An arginine in a loop of the target, the bacterial ribonuclease P protein component, sits among three aromatic side chains of the starting nanobody. The rest of the site spreads over nearby strands, loops and helices and includes several other basic residues.

Target sequence: MKSIYRLKKNYQYNYVYKHSQSVADNYFVLLYTKSNVKQTKFGFSVSKKFGHAVQRNRIRRQMKAAVSGLIDEVKCGYNAIFIPRKSEPYDYATIVDSFRKLLARAEMLQ

Starting nanobody: EVQLVESGGGLVQAGGSLRLSCVASGISSNLILAAWYRQPPGNERDWVATIGAGNTDYADSVKGRFTVSRDNAKNTLYLQMNSLEPEDTATYYCWDILLSIWGQGTLVTVSS

Predicted structure:
Amino acid sequence: MKSIYRLKKNYQYNYVYKHSQSVADNYFVLLYTKSNVKQTKFGFSVSKKFGHAVQRNRIRRQMKAAVSGLIDEVKCGYNAIFIPRKSEPYDYATIVDSFRKLLARAEMLQ
Amino acid sequence: EVQLVESGGGLVQAGGSLRLSCVASGISSNLILAAWYRQPPGNERDWVATIGAGNTDYADSVKGRFTVSRDNAKNTLYLQMNSLEPEDTATYYCWDILLSIWGQGTLVTVSS
């Protein structure tokens, strides 16, 4: 995923945690807030309690790939974080479908 | 160590009401970002409601019937369930979103 679309700094994550709206489904939580940034930026929050390191790294890779595939459909001007619910392997198509539906519910799709 | 304990489940007639509680305990416990999920018998866990910093949100199947709330002084998350239907029968779990910690669940059975 291109660096311009990524939340990188701890204070950016903390701001989203404290001020965001949320939508959720069986697989993910999406936290989002409007900001003055030109590009919408995405973070990914995976707790150590989610699973072992291999499982956490796998879901991070899958989430980054899913956002990269959807980025042209996303409105500008948001900071957002995806948070996975379960540690079991996700089917990639399920991740993309969930992300698209959550972004739609957040009114973040063009 | 953070623990979540759900309570308030039981047997109720269709059309009835229940209030579930989820008490968080531990050194760094809080429920700023929390959710309710439910697991019907023989099925996966379904999202019910989320309470965050800026909003509450509900699954379509429970909108208008269920209300999530939080008492920060007591570290307690609530789920008020009204107009219960047999399809609401499930084990209800609370989830701390950031810590990724689940309670052990409380069973709700709605009889027809």

Every structure and effect described here comes from computational prediction, not measurement. Each mutant is compared with the parent sequence, meaning the best design up to that point. All swaps are in the nanobody, and numbering runs sequentially along each chain instead of following an antibody scheme.

## Mutant L98Y

L98Y, in CDR3, is computed to be unfavorable. Tyrosine packs against target Y17 just as leucine does, so the larger ring gains no new partner. Meanwhile, CDR2 loses the contact of A53 with target K18 and a hydrogen bond from N55 to target S22.

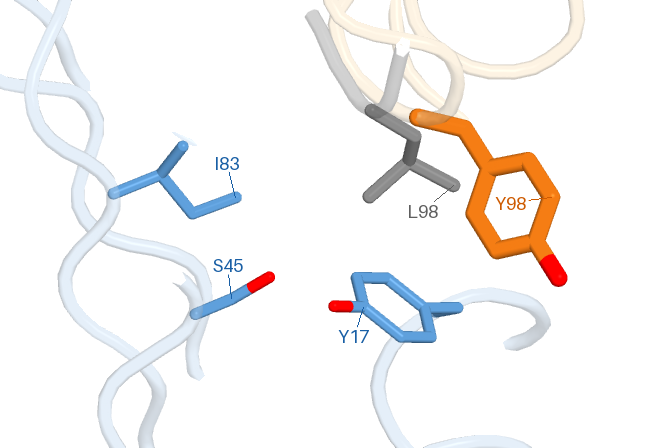
L98Y near target Y17, S45 and I83, with the old side chain in gray, the new one in orange and target residues in blue. Each close-up shows one of several predicted models, with close polar atoms joined by dashes; the discussion ignores those that don't recur across predictions.

## Mutant S100K

With S100K in CDR3, computed binding goes down sharply. The serine only grazes the target, whereas lysine hydrogen-bonds to target S45 and lies against S47 and I83. CDR2 loses contacts with target K18 and S22, and its backbone bond to target S20 shifts from G54 to A53. Fitting a long, positive side chain here may disturb the wider pose.

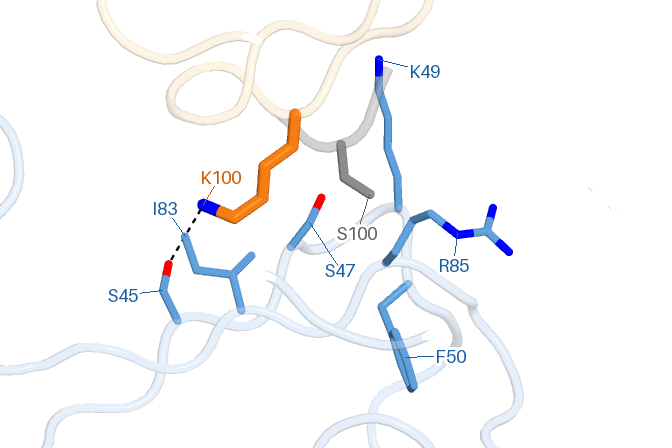
S100K with target S45, S47, K49, F50, I83 and R85.

## Mutant N55D/S100A

N55D/S100A comes out far behind in the prediction. In the parent sequence, N55 of CDR2 rests on target Q21 and hydrogen-bonds to S22. Aspartate lacks the amide's hydrogen-bond donor, which could matter, but the mutant has no reliable pose and the two swaps cannot be separated.

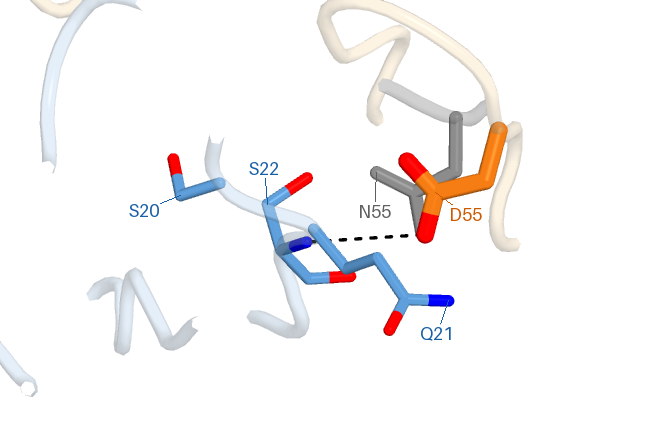
N55D with target S20, Q21 and S22.

## Mutant L99K

L99K, in CDR3, outperforms the starting design in silico. Both residues hydrogen-bond to target S47 through their backbone, so the contacts do not explain the gain. K99 joins the parent sequence.

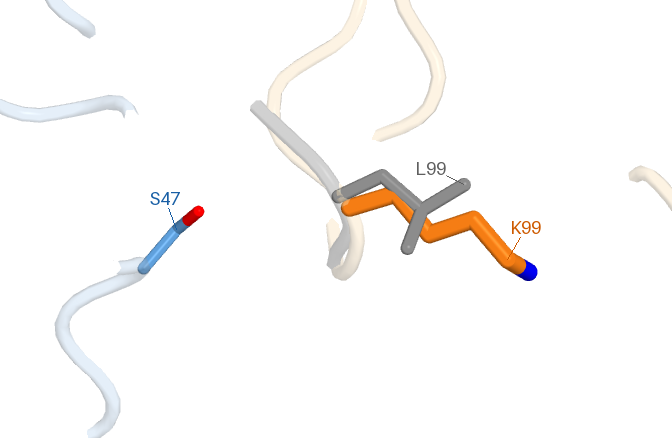
L99K beside target S47.

## Mutant L33F

The CDR1 swap L33F comes out behind in the prediction. Phenylalanine keeps leucine's contact with target L31 and also reaches target Y17 and S22. However, A53 loses target K18, and framework E44 moves near the like-charged target E88. The ring may be too bulky to fit without shifting the nanobody.

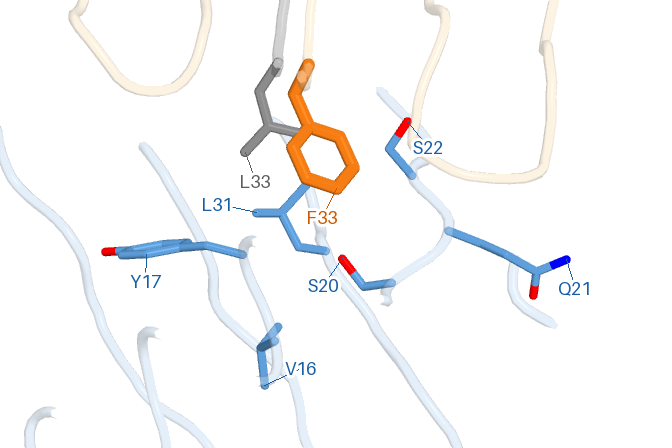
L33F with target V16, Y17, S20, Q21, S22 and L31.

## Mutant D57R

Computed binding goes down steeply with D57R in CDR2. The aspartate forms a salt bridge with target R105, and arginine would put a positive charge opposite another. Repulsion is a likely cause, though the mutant yields no dependable pose to confirm it.

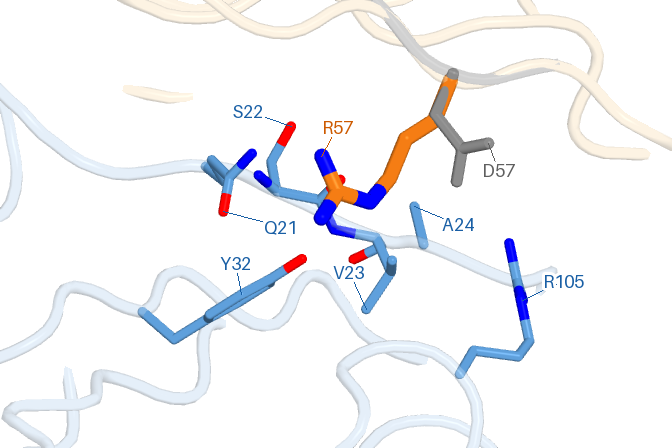
D57R laid onto the parent's pose, with target S22, V23, A24 and R105.

## Mutant W95Q

W95Q, in CDR3, is computed to be strongly unfavorable. Tryptophan packs on target V29 and R85, while glutamine only brushes R85. The framework contacts change too: W102 leaves target R85, D46 loses its bond to target N26, and Y37 trades the backbone of target D25 for R85. D57 gains a bond to the backbone of target A24. The broad indole ring probably supports this whole part of the interface.

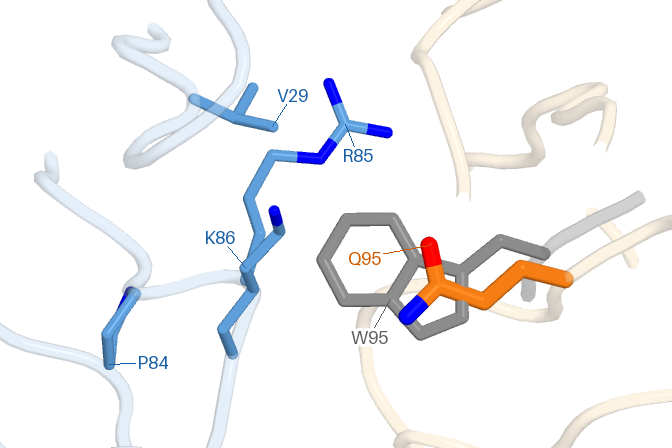
W95Q with target V29, P84, R85 and K86.

## Mutant D57E/L98V

D57E/L98V underperforms by a wide margin in silico. E57 keeps the salt bridge to target R105 and adds contacts with V23 and the A24 backbone, while V98 still touches target Y17. The contacts do not account for the drop, and either swap could be responsible.

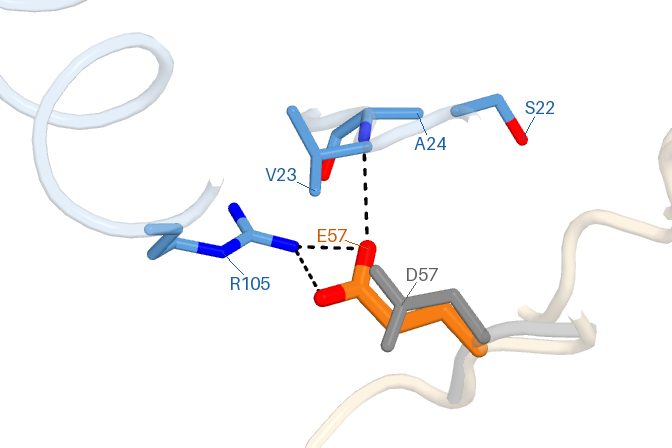
D57E with target S22, V23, A24 and R105.

## Mutant I32Y/W95R

The prediction puts I32Y/W95R far behind, with no trustworthy pose. In the parent sequence, I32 of CDR1 hardly reaches target Y17, while W95 covers target V29 and R85. Removing that ring and placing a positive charge beside R85 is a plausible cause, consistent with W95Q, but I32Y may contribute.

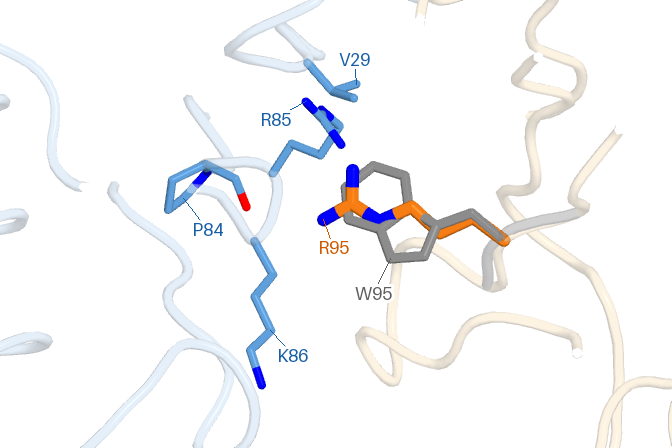
W95R laid onto the parent's pose, with target V29, P84, R85 and K86.

## Mutant G54R

G54R, in CDR2, is computed to be favorable. Arginine retains glycine's backbone hydrogen bond with target S20, packs against target H19 and S20, and bonds to the H19 backbone. A backbone carbonyl is a good partner for arginine, which may be why a positive residue suits this spot on a basic target. R54 is carried forward alongside K99.

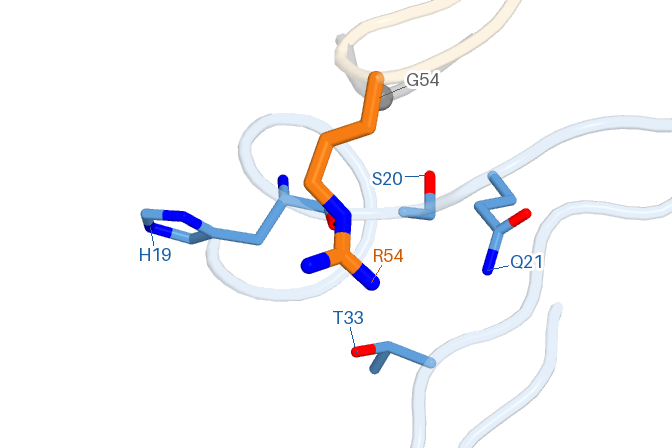
G54R with target H19, S20, Q21 and T33.

## Mutant G52N

G52N, in CDR2, underperforms in silico. Glycine scarcely meets target S22, whereas asparagine bonds to S22 and the S20 backbone and packs on Q21. In exchange, A53 loses target K18 and H19, and R54 loses its backbone bond with target S20. A side chain here seems to push the following residues out of place.

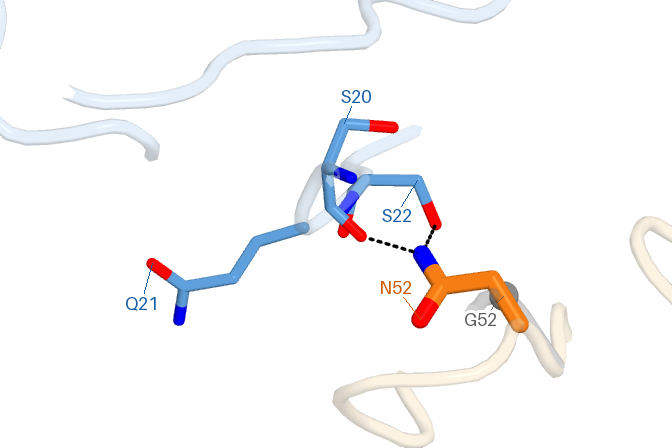
G52N with target S20, Q21 and S22.

## Mutant D57N

With D57N, computed binding goes down. Asparagine touches target V23 and hydrogen-bonds to the S22 backbone, but the salt bridge with target R105 is gone. The two side chains are nearly the same size, so the lost charge is the likely cost.

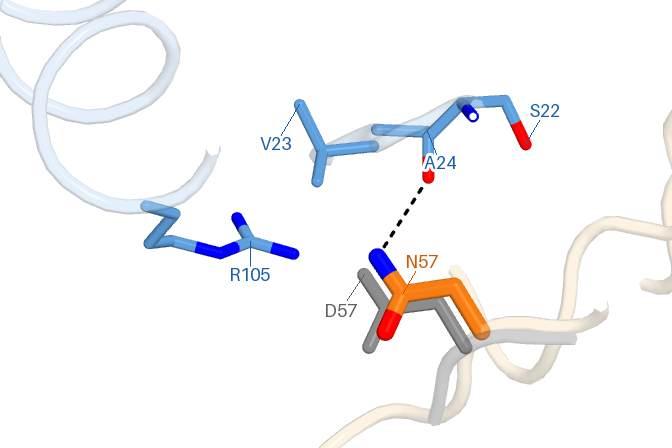
D57N with target S22, V23, A24 and R105.

## Mutant A53P/S100N

A53P/S100N comes out ahead in the prediction. Proline keeps alanine's packing on target K18 and H19 and may stiffen CDR2. In CDR3, N100 turns serine's glancing contacts into a hydrogen bond with target S47 and packing on K49, although N55 loses one bond to target S22. Neither swap can be credited alone, and both enter the parent sequence.

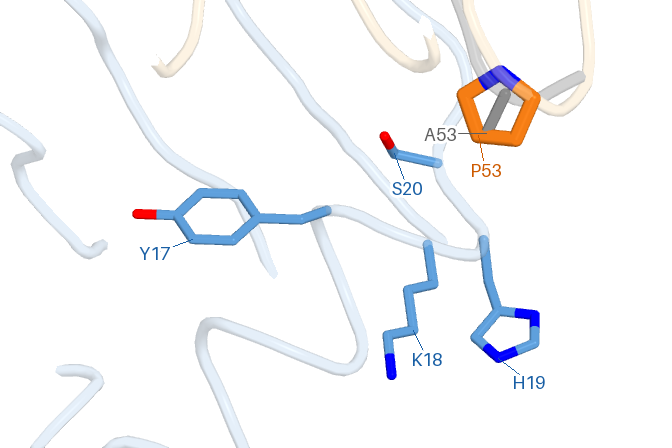
A53P with target Y17, K18, H19 and S20.

## Mutant G52N/D57N

G52N/D57N is computed to be highly unfavorable. N52 reaches target S20 and Q21, and N57 bonds to the backbone of target S22. Lost are the salt bridge to target R105, the contact of P53 with target H19 and the backbone bond of R54 with target S20. Each swap fell behind on an earlier parent, and their costs appear to combine.

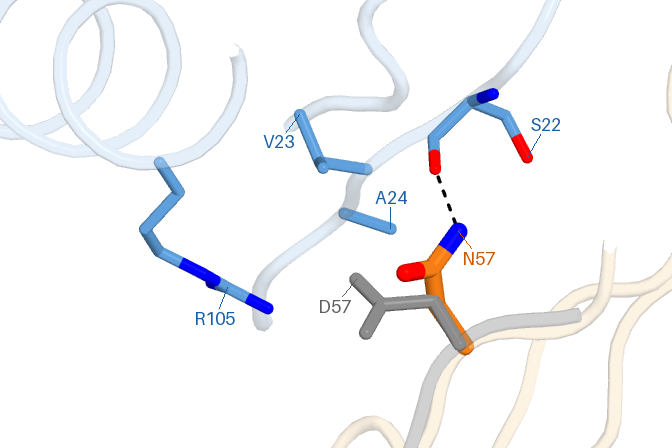
D57N with target S22, V23, A24 and R105.

## Mutant G52N on the new parent

G52N alone, now next to P53, comes out behind in the prediction. Asparagine adds contacts with target Q21 and S22, but position 53 again loses target H19, and R54 its backbone bond with target S20. Proline evidently does not make room for it.

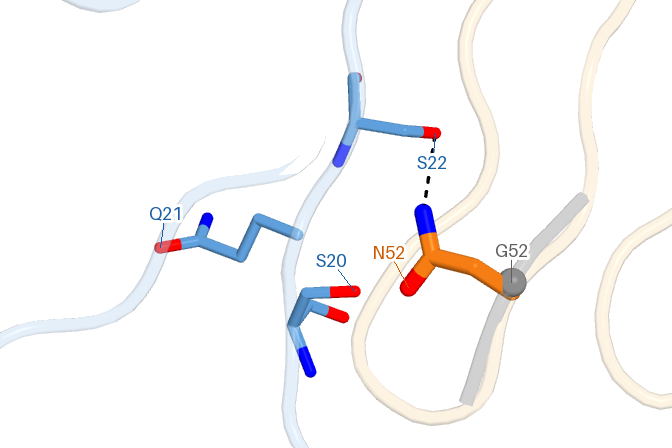
G52N beside target S20, Q21 and S22.

## Mutant L33H/D57N

L33H/D57N leaves computed binding about level, and the parent sequence stays. Histidine keeps the contact with target L31 and replaces leucine's packing on target Y17 with hydrogen bonds to the Y17 backbone and S20. N57 trades the salt bridge for a bond to the backbone of target S22, and R54 loses its backbone bond with target S20. H33 may offset the cost of N57, but it is not tested alone.

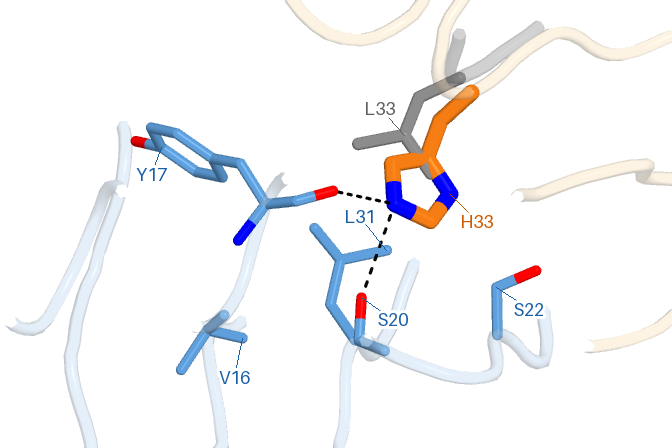
L33H with target V16, Y17, S20, S22 and L31.

## Mutant P53F

P53F underperforms the parent sequence in silico. Proline touches both target K18 and H19, while phenylalanine keeps only K18, and R54 loses its backbone bond with target S20. The ring is probably too large for CDR2 to sit close.

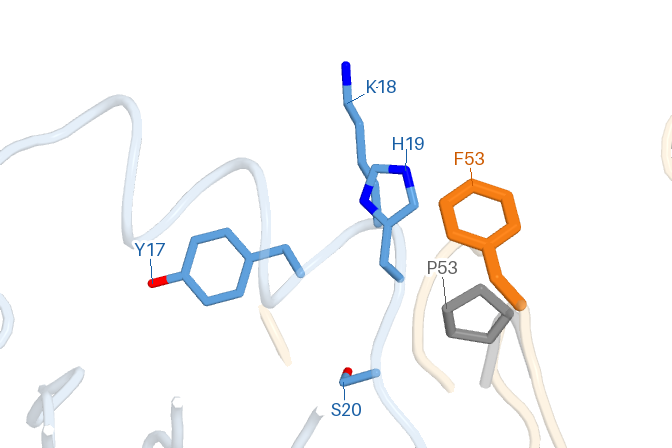
P53F with target Y17, K18, H19 and S20.

## What the predictions favor

The best design is A53P/G54R/L99K/S100N. It comes out far ahead of the starting nanobody in the prediction, with a confidently modelled interface.

Final sequence: EVQLVESGGGLVQAGGSLRLSCVASGISSNLILAAWYRQPPGNERDWVATIGPRNTDYADSVKGRFTVSRDNAKNTLYLQMNSLEPEDTATYYCWDILKNIWGQGTLVTVSS

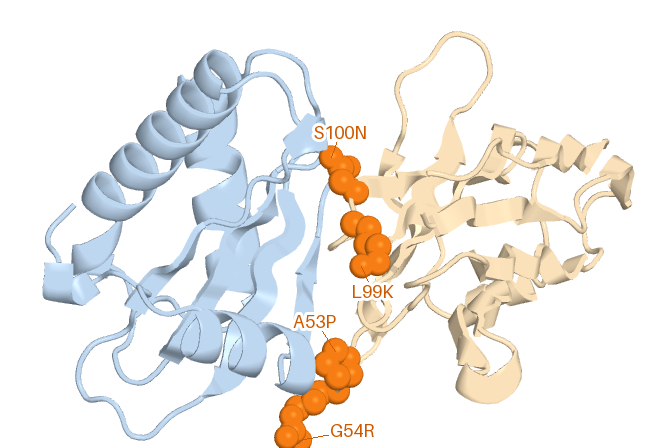
The final complex, with the target in pale blue, the nanobody in pale orange and the side chains that differ from the start as orange spheres.

The predictions favor a large aromatic residue at nanobody position 95, where tryptophan lies on target V29 and R85. Framework Y37 and W102 also pack on that arginine. W47, D46, E44 and I97 contribute further modelled contacts, though none of these six residues is varied.

CDR2 does best lying close along target residues 18 to 22, with glycine at 52, a compact residue at 53, arginine at 54 and asparagine retained at 55. Aspartate is preferred at 57, opposite target R105. Leucines at 33 and 98 suit the patch around target Y17, with histidine at 33 an open possibility. Lysine is favored at 99 for reasons the contacts leave unclear, and asparagine at 100, introduced together with P53, fits beside target S47 and K49.

The changes to avoid are loss of the tryptophan at 95, positive charge at 57 or 100, asparagine at 52, and bulky benzene rings at 33, 53 or 98. On this target, a swap that adds local contacts often still falls behind in the prediction when established contacts elsewhere are lost.